# A Nanobody Interface on a CpXC Domain-Containing Protein

The target is a CpXC domain-containing protein from Thermococcus sp. 21S7, possibly a single domain of it, with the sequence: MSSSFVECKILSIKVPVKCLKCGNTFEVDAWIADEQTTEIKDMGPEVQRIIEYDGECPKCGNHLYFEIYSWEYPPGFLEEIEIDHKEGIDFT

The starting binder is a 114-residue nanobody: QVQLVESGGGLVQAGGSLRLSCAASGSVSTLPSWGWYRQAPGKQRELVAAINSDGDIAYADSVKGRFTLSRDNAKNTVYLQMNSLKPEDTAVYYCNVVSIVNYWGQGTQVTVSS

Folding the sequences together gives this model.
């Protein structure tokens, strides 16, 4: 631990969505707001992430927001997605 | 709208083989993650094998060398070839597709008798 700062990779995930106001479908770049190991299981760590997006529909300007949880297990594999909250948007 | 249909389960003698299929109806997002899980009575559901969007495959230690996962993207189908089956492989096997939305099949029973 010789360095107090490590280059942070802002991980973004392309998420296909639909604007509920105008029906436009497009991809957004959602960001990882939090990340933690929830458990060490048989095939390695399970990592939970909070994935968020806050923006506007490019066609109509409608406010779009979501917060979802993801679990990665084993490393490199999506295990589960859970939608915590969404506004103005649906997933396609 | 995606529906997953598992097939290929059944009763088999120890040492035998079965091939499970999971077919997705409708369009899933590009390069989804697929998984096979199993659950025996009184036990927690466990991951058996998975394939990610990059095509990497992972197996639980208990099935390595005996089970082989494969994917046919043209048919939106994954397969689990199960060889050298043991009574402890007895479980309901579930197919799962994970992208931004979780899809689960109804499960297919695999029973391995001694």
């Amino acid at each position: 631990m010789s360095s107090s700062f490590v280059e942070c990779k802002i991980l973004s995930i392309k998420v296909p969505v639909k604007c509920l106001k105008c029906g436009n479908t497009f991809e957004v770049d959602a960001w990882i707001a939090d990340e933690q190991t929830t458990e060490i299981k048989d095939m390695g760590p399970e990592v939970q992430r909070i994935i968020e997006y806050d923006g506007e529909c490019p066609k109509c300007g409608n406010h779009l927001y979501f917060e979802i949880y993801s679990w990665e297990y084993p490393p490199g594999f999506l295990e589960e997605i859970e939608i915590d909250h969404k506004e103005g948007i649906d997933f396609t | 709208q995606v529906q997953l249909v598992e097939s290929g389960g059944g009763l088999v003698q120890a040492g035998g083989s079965l091939r499970l299929s999971c077919a997705a109806s409708g369009s899933v997002s590009t390069l989804p993650s697929w998984g096979w899980y199993r659950q025996a009575p009184g036990k927690q559901r466990e991951l058996v094998a998975a394939i990610n969007s990059d095509g990497d495959i992972a197996y639980a230690d208990s099935v390595k060398g005996r089970f082989t996962l494969s994917r046919d993207n043209a048919k939106n189908t994954v397969y689990l070839q199960m060889n050298s089956l043991k009574p402890e492989d007895t479980a309901v096997y579930y197919c799962n597709v994970v992208s931004i939305v979780n899809y689960w099949g109804q499960g297919t029973q695999v029973t391995v008798s001694s």

The site lies mostly on strands, including target Phe77 to Ile81, with Met43 and Gly76 in loops. The binder meets it initially through CDR2, CDR3 and framework Leu47. Numbering runs sequentially along each chain, without an antibody scheme. All structures and binding effects here are computed, not measured. Each trial applies swaps to the current lead, the best design so far.

## CDR2 and CDR3 along the target's strands

Trial 1 introduces N52Q and D56V, and predicted binding trails far behind that of the starting design. Binder Asn52 originally hydrogen-bonds to the backbone of target Gly76 and rests against Phe77, which binder Asp56 only grazes. The variant cannot be placed reliably. A longer amide may miss the backbone, although the swaps are not tested separately.

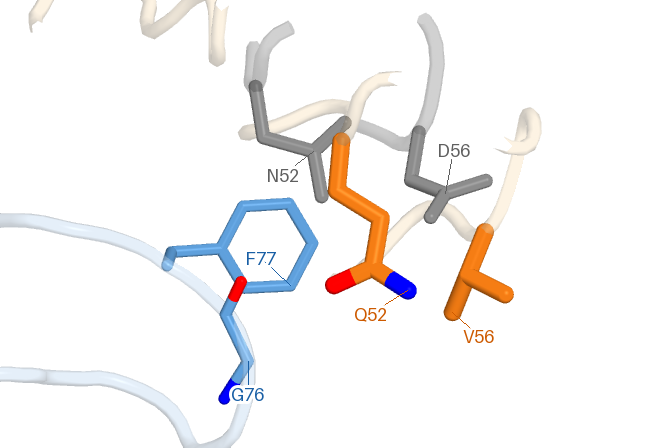
N52Q and D56V beside target Gly76 and Phe77, with old side chains in gray, new ones in orange and target residues in blue. These views use one predicted model apiece and draw its polar contacts as dashes; the text counts only contacts that most of the models share.

Under A50M and N52L in trial 2, modelled binding is severely impaired. Binder Ala50 and Asn52 both lie against target Phe77 in the current lead, whereas the variant has no dependable pose. Leucine cannot make the side-chain hydrogen bond, and methionine may crowd the ring.

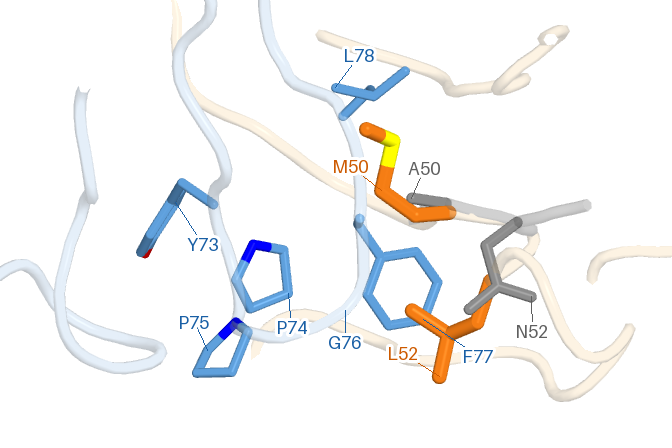
N52L and A50M laid onto the earlier pose, beside target Tyr73 to Leu78.

Trial 3 tests V98I and V101N, and the computed verdict is neutral. Binder Ile98 covers target Leu78, Glu79 and Glu80 as valine does, while position 101 gives up only a marginal touch on target Phe91. The starting design remains the current lead.

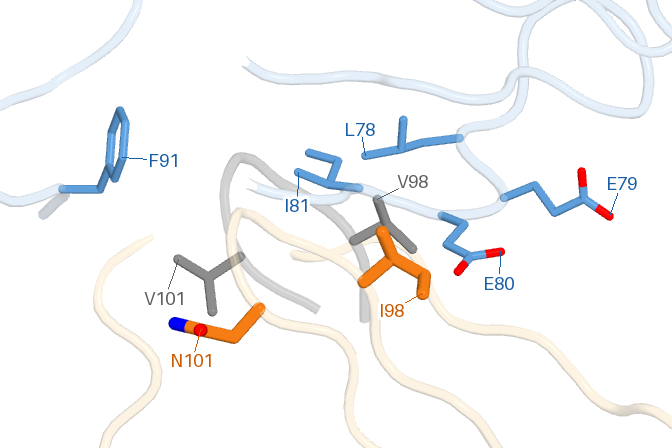
V98I and V101N near target Leu78 to Ile81 and Phe91.

## CDR1 and its neighbouring loops

Given L31Y and S33T, the variant in trial 4 is expected to surpass the current lead in binding. Binder Ser33 scarcely reaches target Leu78, but threonine sits against both Phe77 and Leu78, plausibly through its added methyl group. Neither residue at position 31 makes a steady contact at this stage. The gain belongs to the pair, and both swaps are carried forward.

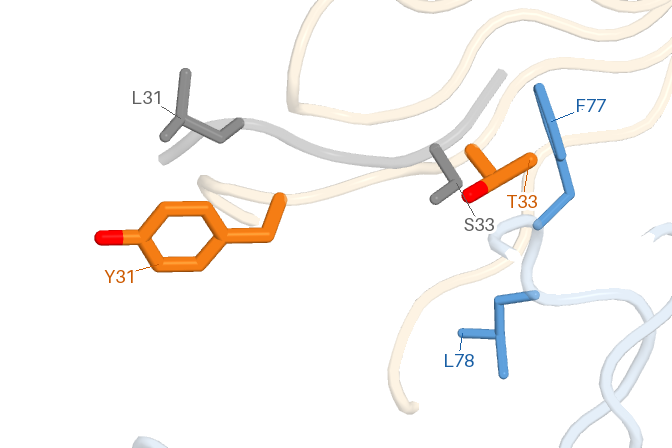
S33T and L31Y with target Phe77 and Leu78.

With P32A and S99A in trial 5, predicted binding exceeds that of the current lead, and both swaps are kept. Neither alanine contributes much directly: position 32 has no steady contact, and position 99 still only brushes target Ile81. Elsewhere, binder Tyr31 now lies against target Pro16 and hydrogen-bonds to Glu27, suggesting that the loops settle differently. The gain comes even though binder Asn102 loses its packing with target Ile81 and binder Glu46 approaches the like-charged target Asp42.

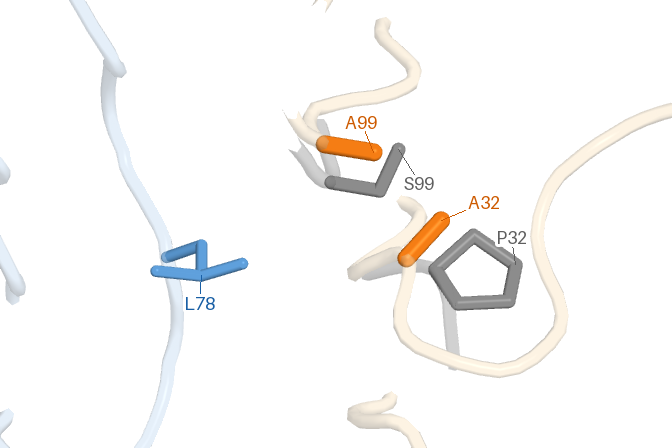
S99A and P32A with target Leu78.

Under N52F and V98W in trial 6, computed binding is greatly weakened. No reliable complex emerges. Phenylalanine cannot reproduce the bond from binder Asn52 to target Gly76, and tryptophan may be too large for valine's place over target Leu78 to Glu80. Either could account for the loss.

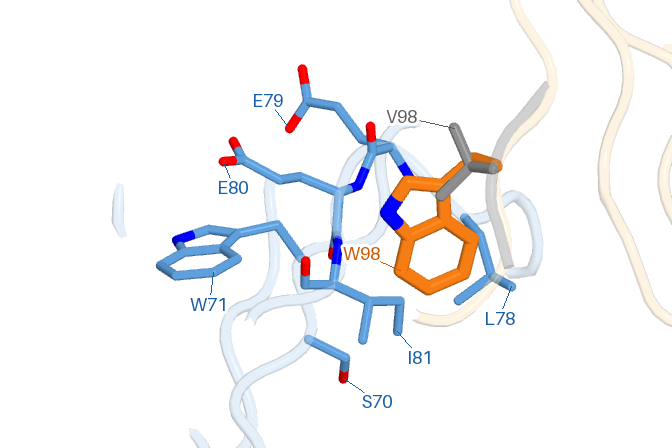
V98W laid onto the earlier pose, among target Ser70, Trp71 and Leu78 to Ile81.

Trial 7 pairs T33S with V98I, and the predicted result is a loss. Binder Ser33 keeps the hydrogen bond that Thr33 now makes to the backbone of target Leu78, but loses Phe77. Ile98 retains valine's partners, as it does in the neutral third trial, so the missing threonine methyl is the likelier cause.

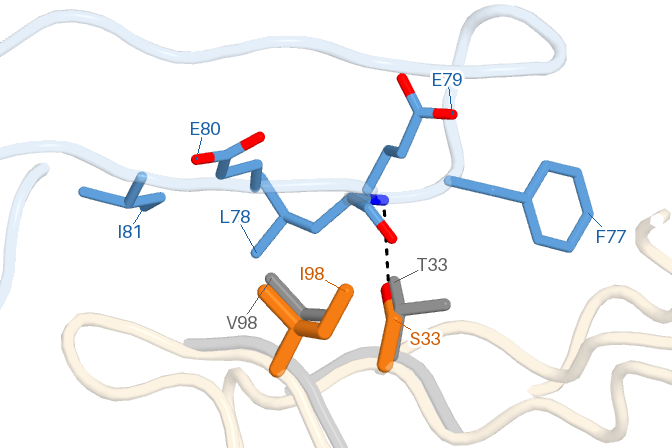
V98I and T33S along target Phe77 to Ile81.

Given A50L and I51R in trial 8, the variant is expected to bind less well than the current lead. Binder Leu50 still meets target Phe77 and position 51 remains peripheral, but binder Leu47 loses its contact with target Tyr73. Extra bulk at position 50 may hold the framework away, or arginine may disturb CDR2 itself.

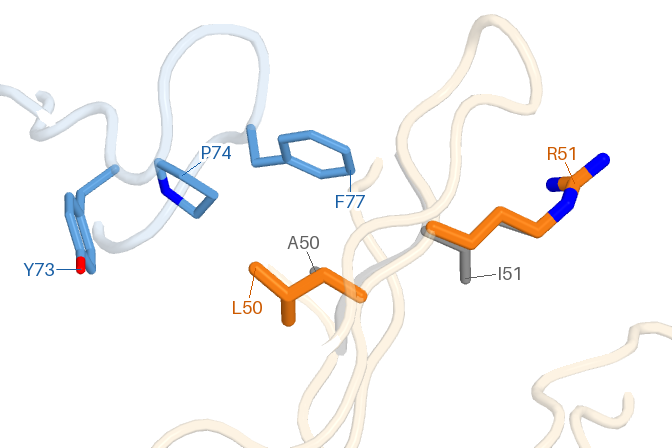
A50L and I51R near target Tyr73, Pro74 and Phe77.

In trial 9, modelled binding by the Y31R and T33I variant falls far below that of the current lead. Binder Arg31 forms a salt bridge with target Glu27 but gives up tyrosine's contact with Pro16. Binder Ile33 still touches target Phe77 and Leu78, yet has no hydroxyl for the backbone hydrogen bond, and binder Ile100 loses target Ile83. The new charge pair apparently cannot offset these losses.

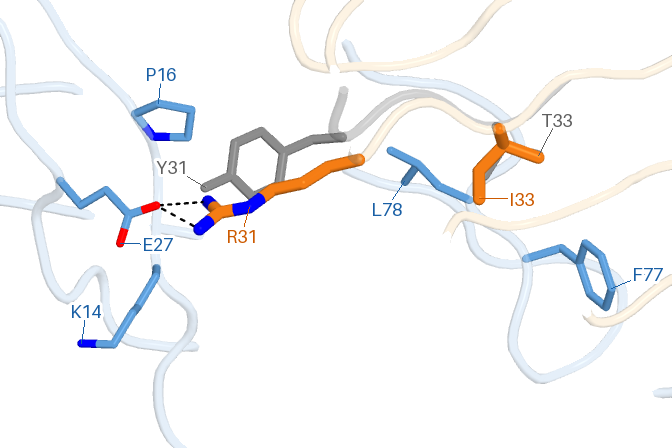
Y31R and T33I with target Pro16, Glu27, Phe77 and Leu78.

## The rim and the hydrophobic patches

Under S29G and Y59R in trial 10, predicted binding is sharply reduced. Binder Ser29 loses a faint contact with target Thr92, and position 59 only skims target Met43 before and after. The larger change is indirect: binder Tyr31 leaves target Pro16 and Glu27 for Lys14, while binder Ile100 gains target Val15. Glycine may loosen CDR1, though its effect is not isolated.

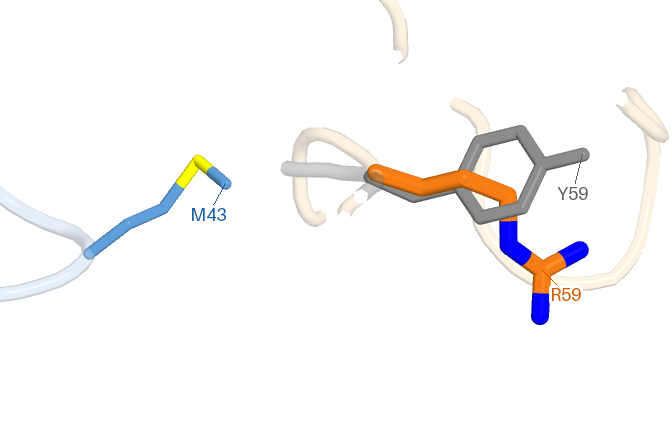
Y59R beside target Met43.

Trial 11 combines A58M and I100L, for a computed loss. Binder Met58 adds target Met43 to alanine's contacts with Pro74 and Phe77. Binder Leu100 keeps target Phe91 but exchanges Ile83 for Ile81. Leucine's different branching may fit this hydrophobic patch less well, or methionine may crowd its neighbours.

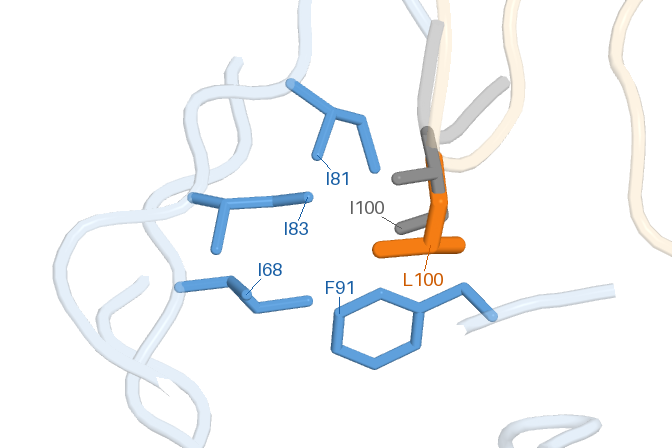
I100L among target Ile68, Ile81, Ile83 and Phe91.

Given Y31V and I100L in trial 12, binding is expected to fall short of the current lead's. Binder Val31, short and nonpolar, holds neither target Pro16 nor Glu27, and binder Leu100 again keeps target Phe91 without Ile83. Both leucine variants thus fare worse, although each carries a second swap.

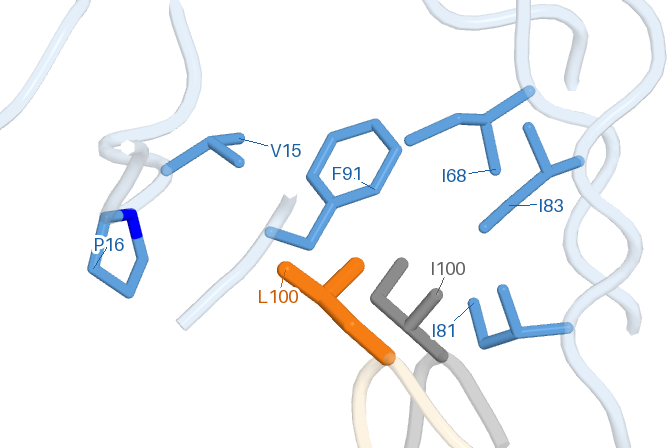
I100L with target Val15, Pro16, Ile83 and Phe91.

With A50F and I57W in trial 13, predicted binding lags far behind that of the current lead. Binder position 50 still presses on target Phe77 and position 57 still grazes it, but the pose shifts. Binder Tyr31 loses both partners, Ser27 takes over target Pro16, and binder Ser29 and Thr30 bond to the backbone of target Lys14. The aromatic bulk plausibly pushes the nanobody into a poorer arrangement.

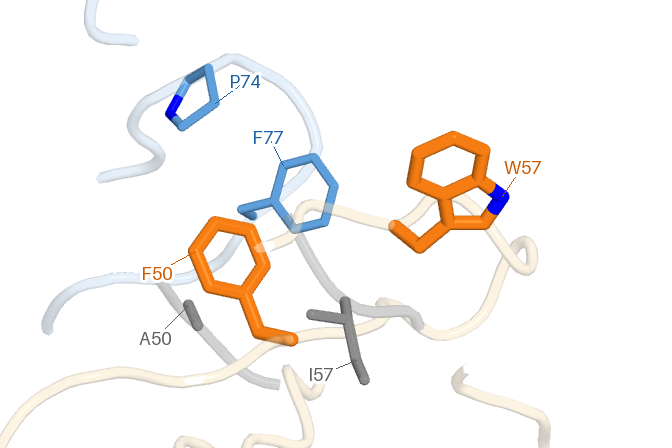
A50F and I57W beside target Pro74 and Phe77.

## Polar contacts across the three loops

Under Y31R and I57R in trial 14, modelled binding is impaired. Binder Arg31 forms no salt bridge this time and merely brushes target Leu78, leaving tyrosine's contacts with Pro16 and Glu27 unreplaced. Binder position 57 stays at the margin of target Phe77. Arginine therefore seems an unreliable partner for target Glu27, despite the complementary charge.

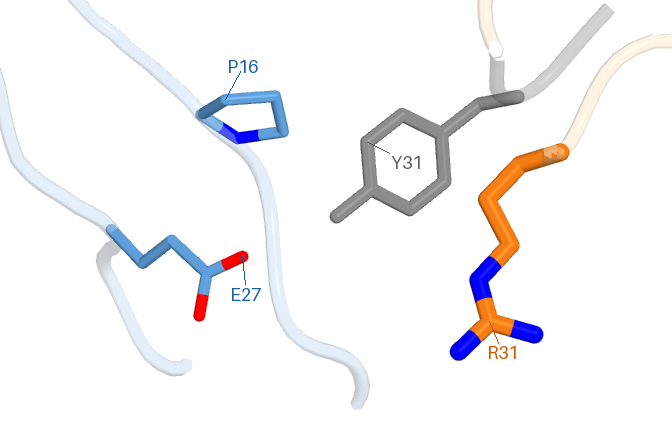
Y31R with target Pro16 and Glu27.

Trial 15 tests A50G and N52I, and the predicted verdict is a large loss. The variant finds no trustworthy pose. Glycine removes the methyl that meets target Phe77, and isoleucine removes the amide that bonds to target Gly76, so both swaps may weaken the same small region.

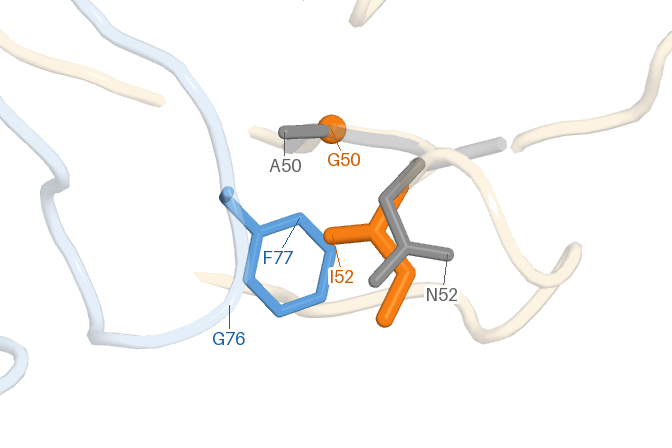
N52I and A50G laid onto the earlier pose, beside target Gly76 and Phe77.

Given Y31K and T33W in trial 16, the variant is expected to bind far less well than the current lead. Its placement is too uncertain to assign contacts. Tryptophan probably cannot fit where binder Thr33 meets target Phe77 and Leu78, and lysine lacks the ring that lies against target Pro16.

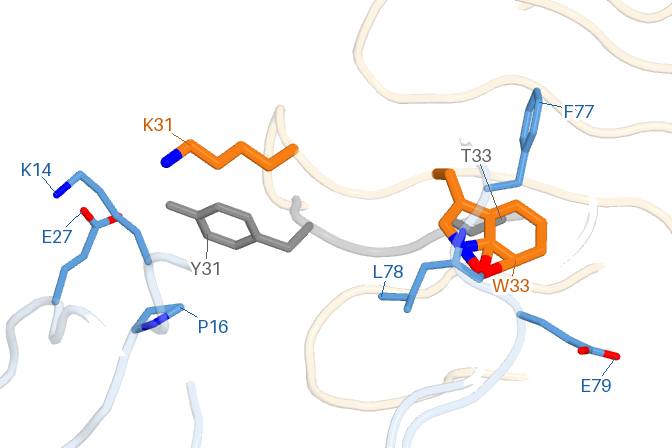
T33W and Y31K with target Pro16, Glu27, Phe77 and Leu78.

In trial 17, computed binding by the D56E and N102R variant surpasses that of the current lead, and both swaps are carried forward. Binder Asn102 hydrogen-bonds to the backbone of target Ile81, whereas arginine lies along Glu80 and forms a salt bridge with it. Binder position 56 stays acidic and only just reaches target Phe77. The charge pair is the likelier source of the gain, though no variant isolates it.

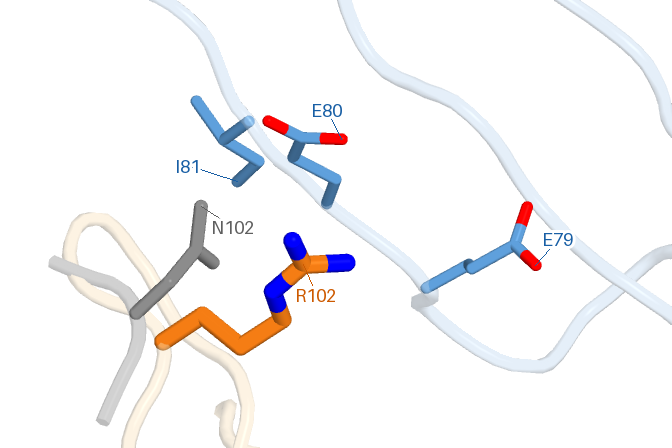
N102R beside target Glu79, Glu80 and Ile81.

Under V98T and R102S in trial 18, predicted binding is weakened. Binder Ser102 makes no steady contact, and the more polar Thr98 keeps target Leu78 and Glu79 but not Glu80. Both positions thus release target Glu80, consistent with that residue being a useful partner.

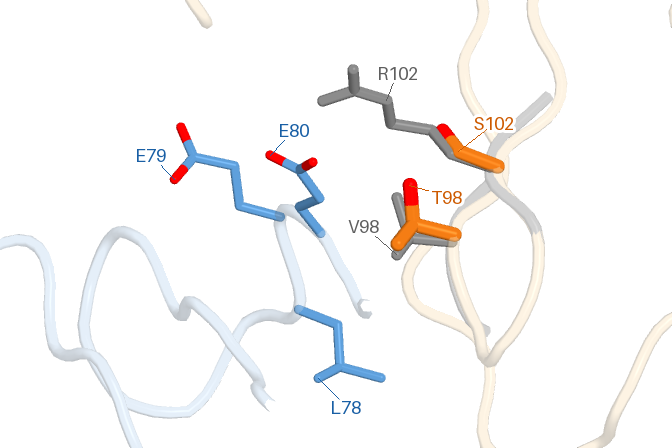
V98T and R102S along target Leu78, Glu79 and Glu80.

## The interface as a whole

The best design is that of trial 17, carrying L31Y, P32A, S33T, D56E, S99A and N102R: QVQLVESGGGLVQAGGSLRLSCAASGSVSTYATWGWYRQAPGKQRELVAAINSDGEIAYADSVKGRFTLSRDNAKNTVYLQMNSLKPEDTAVYYCNVVAIVRYWGQGTQVTVSS

It is predicted to bind far better than the starting nanobody, with moderate confidence in the modelled interface.

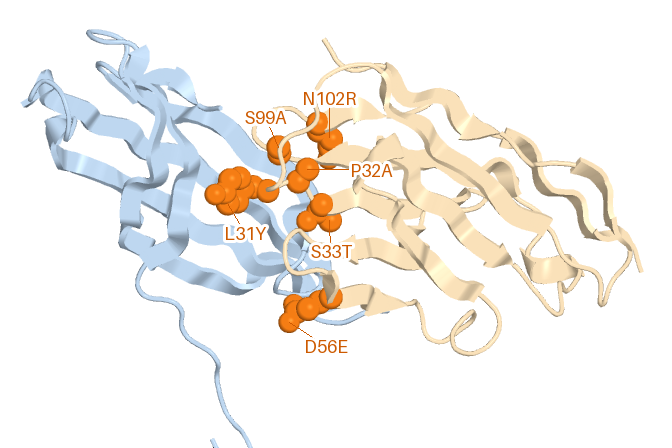
The final complex, with the target in pale blue, the binder in pale orange and side chains that differ from the start as orange spheres.

The predictions favor compact side chains around target Phe77: alanine at binder positions 50 and 58, asparagine at 52 to bond with the target's Gly76 backbone, and threonine at 33 to combine packing with a bond to the target's Leu78 backbone. Tyrosine suits binder position 31, offering a ring to target Pro16 and a hydrogen bond to Glu27, contacts that appear once binder positions 32 and 99 are alanine. In CDR3, the preference is for valine or perhaps isoleucine at 98, isoleucine at 100 against target Ile81, Ile83 and Phe91, and arginine at 102 opposite target Glu80. Framework Leu47 and Ala60 supply nonpolar cover for target Met43.

The predictions disfavor replacing binder Asn52, which always accompanies the loss of a reliable pose, as well as large residues at 33 or 50, tryptophan at 98 and leucine at 100. Arginine at 31, 51, 57 or 59 appears only in poorer variants. Binder Glu46 remains close to target Asp42, a possible repulsion that no swap tests directly. Because every trial changes two residues, these preferences are inferences, firmest where several variants agree.